The target was the preprotein translocase subunit SecB, from Eubacteriales.

Target sequence: MESMFQFTNPALTGLEFGLNEGFNSKENKEVQIQINMSVSVNRNESRNEAEVTLKIELGEKSSEMPFFITALEAARFRWGEEMEEALVNKLLNQNAPSLLLSYVRPIVTQITAASPFGAYNIPFINFTHKK

Starting minibinder sequence: SGASDEEYIEFLSRLLRENAPAEEIHRAIGQIFLYLLGDALRFARILARVIEENPNAAGVAFVKQAFLDIAHFMLNDVSPEEREQVEAIMREVQ

The two are predicted to dock like this:
């Protein structure tokens, strides 16, 4: 099977993980982990190629949160000359980040599972209600 | 121009039957996702069929998780009707 849109094996290009020493679970009974995501797309127009990086931030450095994580996952994407520009932009800005998140989730679960607070799974995020 | 849905289903099902490494299954799912050019409903139907036809395969839990991870981001740019259909499939595979 051959794809009109190809990608390199995604790689974790950055990771920061720490526990917040001042966190008290008894005093913070209903903590929800803050989630921020951003996408960087760096295109090389002469090669129909782009590097896409997903940055995900979980929690924050605060006694109100059990942990903080910043993870960067990246891959290079390449497409054929006949692919329409609007479709390329959609795939790079929506589909590529979705693929990259699928690589980050197990990393986050595994790292947090090694912590005193137990495994954290990135939750189901519904973007259709945000904007 | 590409493989039929049945060809994608057989390809993933074979990887499950052969107990392929999780990394190989993950890459195959990603390749299919991108090859379908982001057709969310078609992708969801293919993965649901793979899960349904291989309920006892060791790797099926990984296929479910990878599907759910990818599907959530696909829903940002689909019609309300397509979104409901994909979400229904997501509930069925859990």

Every structure and binding effect described here was predicted by computation, not measured.

## Step 1: H26->W + H72->L

The H26->W + H72->L variant's affinity was estimated to be far lower than that of the starting design, the current lead. Binder H26, on helix 2, had hydrogen-bonded to target S102 and rested against Y103, while binder H72, on helix 4, had touched target F124. The variant could not be placed reliably, and neither replacement could be blamed alone.

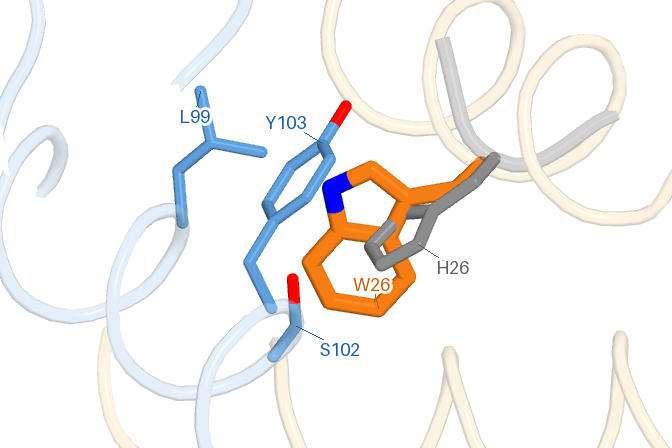
H26->W laid onto the earlier design's pose, with the old side chain gray, the new one orange and target L99, S102 and Y103 blue. Throughout, dashed lines are the polar contacts of just the one model drawn; the text goes by what most predictions agree on, which may be fewer bonds.

## Step 2: F33->K + G38->N

Consider F33->K + G38->N, which was predicted to worsen binding greatly. Binder F33 had lain against target N95 and S98, and binder G38, in a loop, had grazed target K90, L91 and N95. No dependable complex emerged. Burying a charge or crowding the loop could each have been responsible.

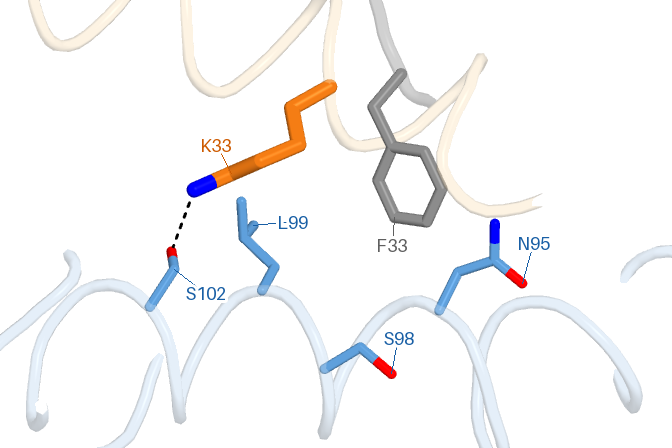
F33->K beside target N95, S98, L99 and S102.

## Step 3: L34->V + R83->Q

What L34->V + R83->Q did, basically, was sharply reduce predicted binding. Binder L34, on helix 2, had nestled among the target's hydrophobic F5, F7, F77 and L99, whereas binder R83 had no lasting contact. The variant's placement was uncertain, but the shorter valine, also less suited to a helix, was the likelier cause.

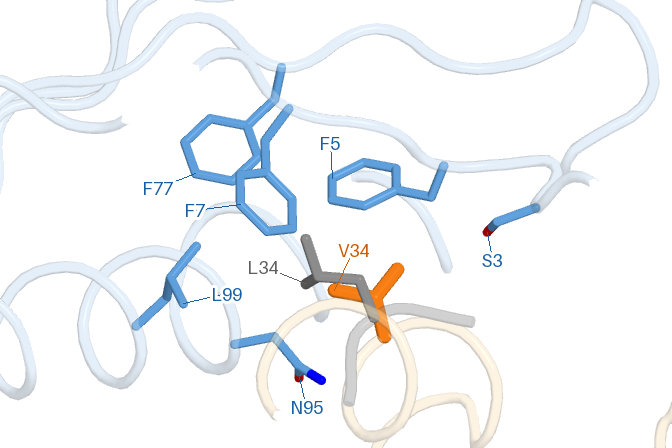
L34->V with target F5, F7, F77 and L99.

## Step 4: L34->S + D69->S

After L34->S + D69->S, the binder showed a large loss in computed affinity and no trustworthy fit to the target. A small polar serine could hardly have reproduced the hydrophobic contacts of binder L34. The other serine removed the charge with which binder D69 had formed a salt bridge to target R105, so either loss may have mattered.

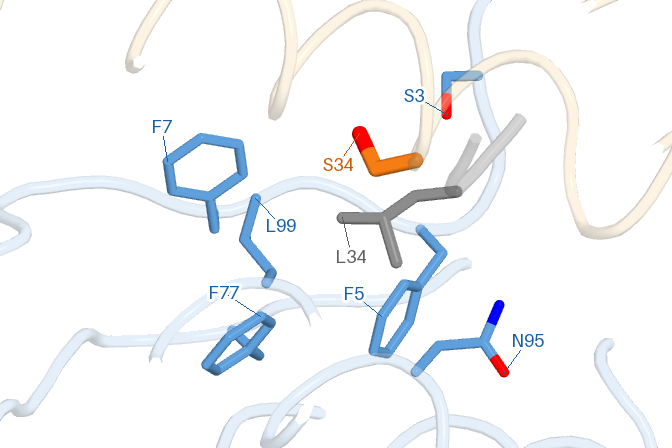
L34->S facing target F5, F7, F77 and L99.

## Step 5: H26->V + D77->E

In the H26->V + D77->E variant, the binder's modelled hold on the target was much weaker. Valine could not supply the hydrogen bond from binder H26 to target S102, while glutamate lengthened binder D77, which had leaned on target Q94. Without a reliable structure, these effects could not be separated.

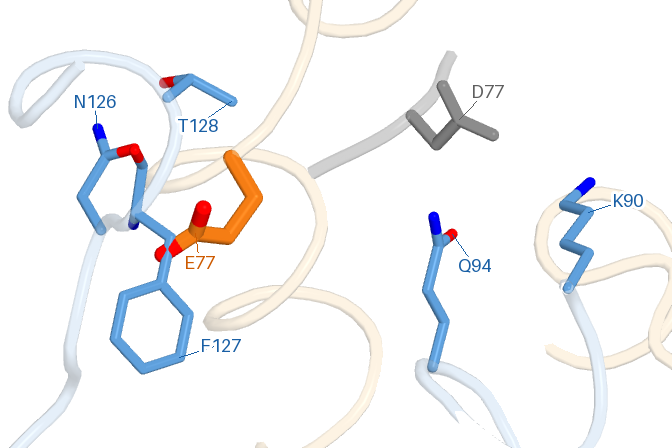
D77->E laid onto the earlier design's pose, near target K90, Q94 and N126.

## Step 6: L34->K

The L34->K variant's affinity was estimated to be far below that of the current lead, still the starting design, and no convincing complex was found. This single replacement isolated binder position 34. Lysine had ample length, but its charged tip was probably too costly to bury among target F5, F7, F77 and L99.

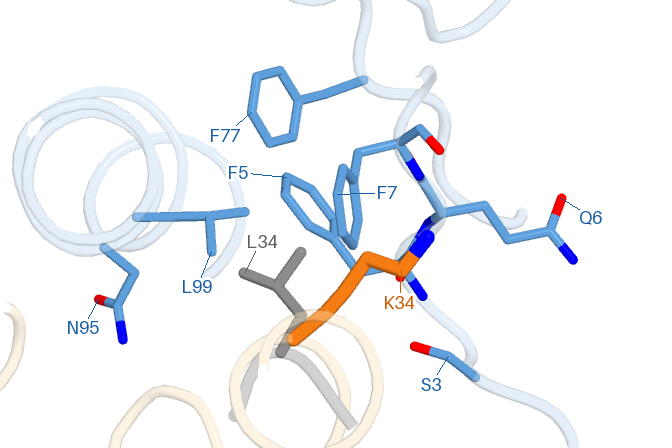
L34->K laid onto the earlier design's pose, among target F5, F7, F77 and L99.

## Step 7: R27->L

Consider R27->L, which improved predicted binding and became the current lead. Binder R27, on helix 2, had touched target F7 and hydrogen-bonded to its backbone and to N9. Leucine gave up those bonds and settled against target F7 and P10, while binder Q31 took over bonding to the F7 backbone. In this setting, the exchange may have added nonpolar contact while keeping that backbone satisfied.

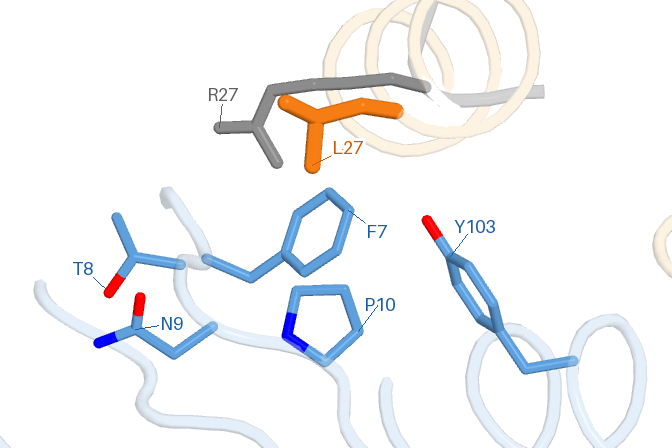
R27->L alongside target F7, N9 and P10.

## Step 8: G30->W + L37->S

What G30->W + L37->S did was cut predicted binding severely, leaving the complex ill defined. Binder G30 had brushed target F7 and L99, where there was probably little room for tryptophan. Serine may also have cost the hydrophobic contact between binder L37 and target L87.

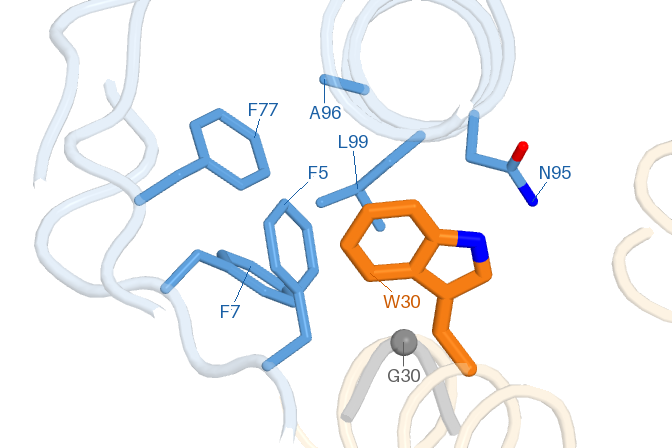
G30->W with target F5, F7, F77 and L99.

## Step 9: F11->M + F73->D

After F11->M + F73->D, the binder showed a gain in computed affinity, and both replacements were carried forward. Binder position 11 had no stable contact just before or after the change. On helix 4, F73 had lain against target S98, L101 and F127; aspartate instead formed a salt bridge with target R105 and a hydrogen bond to the I125 backbone, although binder D69 lost its own bridge to R105. The new polar contacts were a plausible source of the gain, but neither replacement was tried alone.

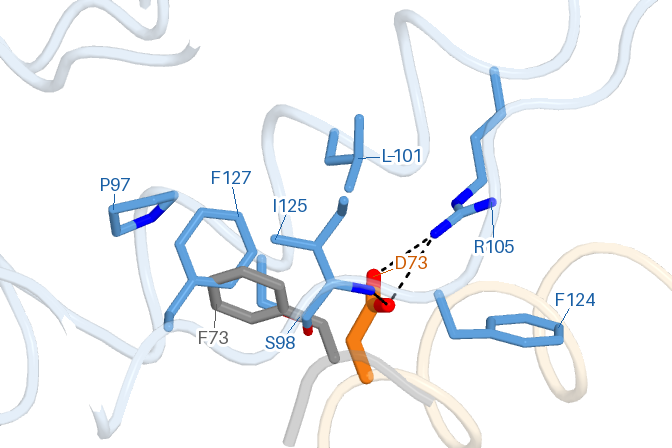
F73->D amid target S98, L101, R105, I125 and F127.

## Step 10: Y35->A + I70->L

In the Y35->A + I70->L variant, the binder's modelled hold was much stronger, making it the current lead. Binder Y35 had covered target M4, F5 and Q6, whereas alanine only skimmed S3. Binder position 70 moved its contact from target S102 to L99, a more natural partner for a hydrophobic side chain. Binder L37 also gained contact with target F5 and N95. Removing the ring, reshaping position 70, or both may have let the binder seat better.

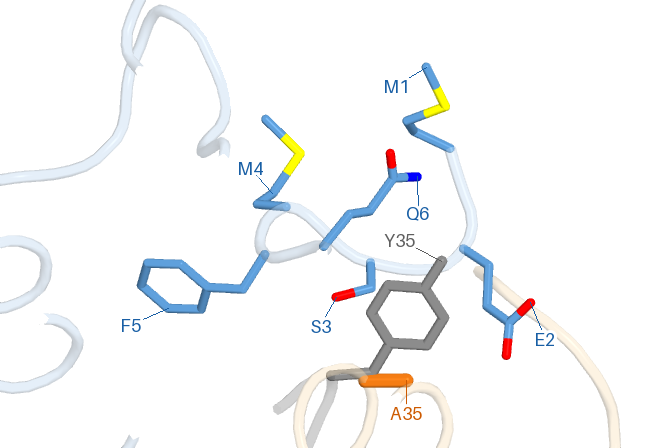
Y35->A next to target S3, M4, F5 and Q6.

## Step 11: L27->M + L37->R

The L27->M + L37->R variant's affinity was estimated to be lower than the current lead's. Methionine kept the contacts with target F7 and P10. Arginine left target F5 and N95 to touch L87 and hydrogen-bond to the S3 backbone. The binder shifted, and the salt bridge from its D69 to target R105, present again in the current lead, was lost. This pointed toward position 37 without isolating it.

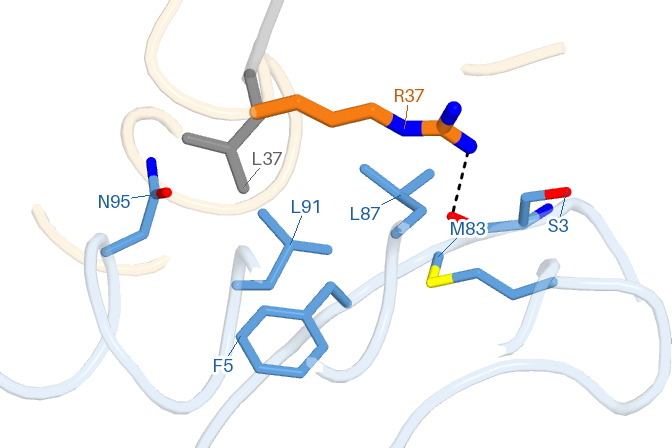
L37->R near target S3, F5, L87 and N95.

## Step 12: A35->I

Consider A35->I, which left predicted binding about the same and was not kept. Binder A35 had only grazed target S3, and isoleucine found no lasting partner, so the added hydrophobic bulk apparently went unused.

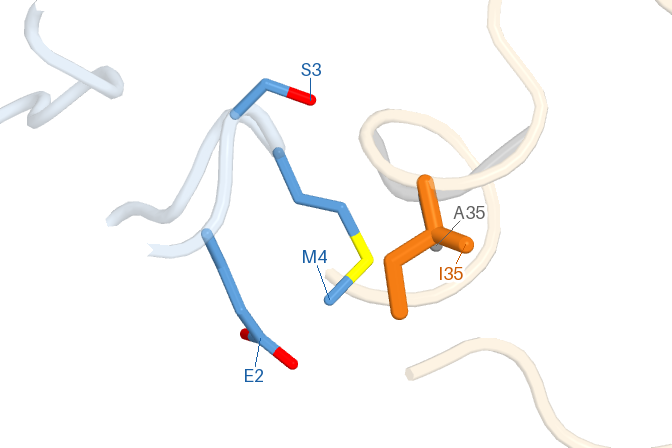
A35->I beside target E2, S3 and M4.

## Step 13: L27->R + E87->L

What L27->R + E87->L did, basically, was leave predicted binding as it was, so the current lead stood. Arginine regained its hydrogen bonds to target N9 and the F7 backbone, but leucine's packing and binder Q31's bond to F7 disappeared. Binder position 87 made no stable contact either way. Leucine's earlier advantage may have depended on the surrounding design, or been masked here by the second replacement.

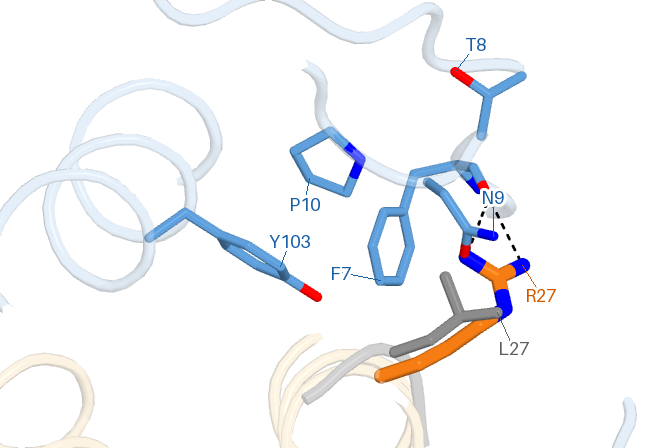
L27->R alongside target F7, N9 and P10.

## Step 14: G2->P

After G2->P, the binder showed rough parity in computed affinity with the current lead, which was retained. Glycine had made glancing contact with target M1, and proline did the same with target E2. Stiffening this end of the binder seemed to matter little.

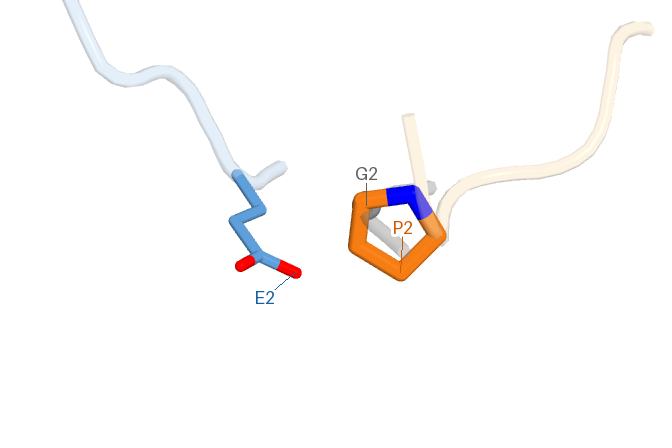
G2->P near target E2.

## Step 15: S1->N + G30->W

In the S1->N + G30->W variant, the binder's modelled hold was far weaker, with no reliable placement. Binder S1 had merely brushed target M1, while binder G30 faced target F7 and L99 from within helix 2. Tryptophan had now fared badly with two different companions, strengthening the inference that it crowded the interface.

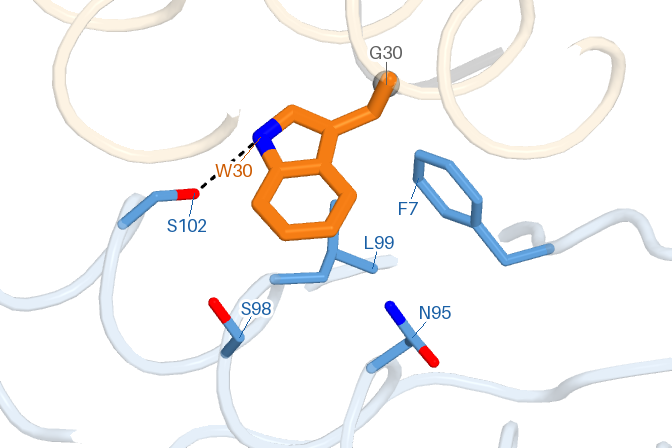
G30->W facing target F7, N95, S98, L99 and S102.

## Step 16: Q31->E + L34->F

The Q31->E + L34->F variant's affinity was estimated to be close to the current lead's, and it was not adopted. Phenylalanine kept contact with target F5, F7 and F77 and added N95 and L99, consistent with a site that welcomed large hydrophobic groups. Glutamate, lacking glutamine's amide donor, lost the bond to the target F7 backbone. The replacements may have been individually neutral or offset each other.

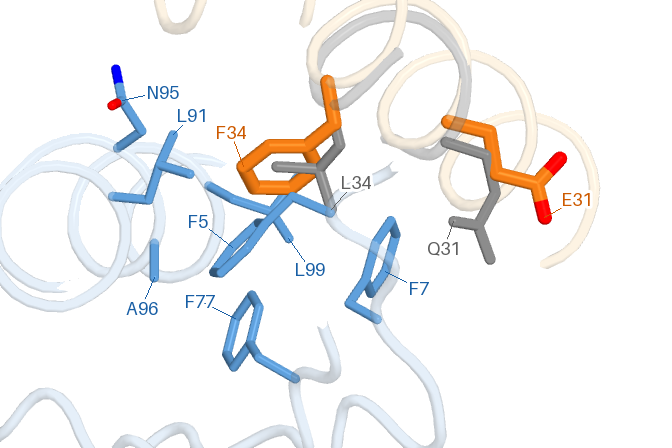
Q31->E + L34->F with target F5, F7, F77, N95 and L99.

## Step 17: H26->F

Consider H26->F, which was predicted to worsen binding greatly. Phenylalanine still touched target Y103 but lost both histidine's hydrogen bond and its contact with target S102. Binder L37 also parted from target F5 and N95. Together with the tryptophan and valine variants, this suggested that position 26 needed histidine's combination of a compact ring and a well-placed polar atom.

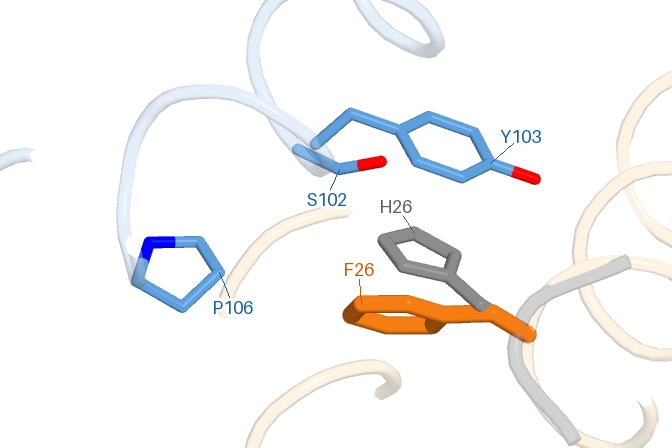
H26->F beside target S102, Y103 and P106.

## The resulting design

The best design overall came from step 10. It carried F11->M + R27->L + Y35->A + I70->L + F73->D and was predicted to bind far better than the start.

Final sequence: SGASDEEYIEMLSRLLRENAPAEEIHLAIGQIFLALLGDALRFARILARVIEENPNAAGVAFVKQAFLDLAHDMLNDVSPEEREQVEAIMREVQ

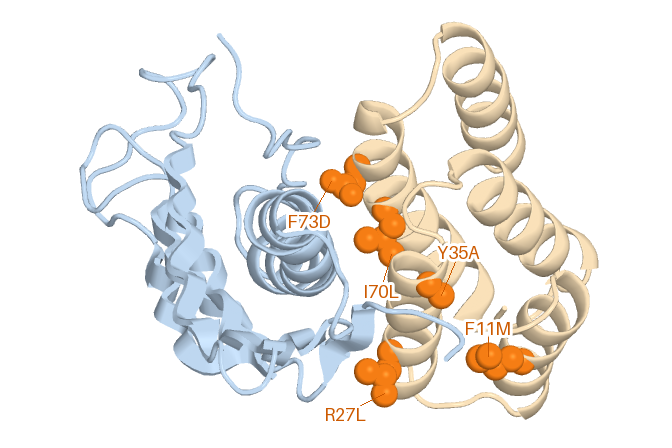
The whole final complex, with the target pale blue, the binder pale orange and the side chains that differ from the start as orange spheres.

On binder helix 2, the predictions favored histidine at 26, bonded to target S102, and a large hydrophobic residue at 34, set against target F5, F7 and F77. Single replacements supported the importance of both positions. Paired replacements suggested keeping binder G30 small and F33 and L37 hydrophobic. Binder L27 and Q31 shared the work at target F7, though arginine at 27 was tolerated in the later design.

On helix 4, the favored design placed leucine at 70 against target L99, with polar residues around it. Binder D69 and D77 formed salt bridges with target R105 and K90, respectively. Binder D73 ended up hydrogen-bonded to target Q94, N95 and S98, so its partners varied between models.

The predictions argued against a charged or small residue at binder position 34, the loss of histidine at 26, and probably tryptophan at 30 or a positive charge at 33 or 37. Proline at 2 and isoleucine at 35, on the fringe of the interface, offered no predicted benefit.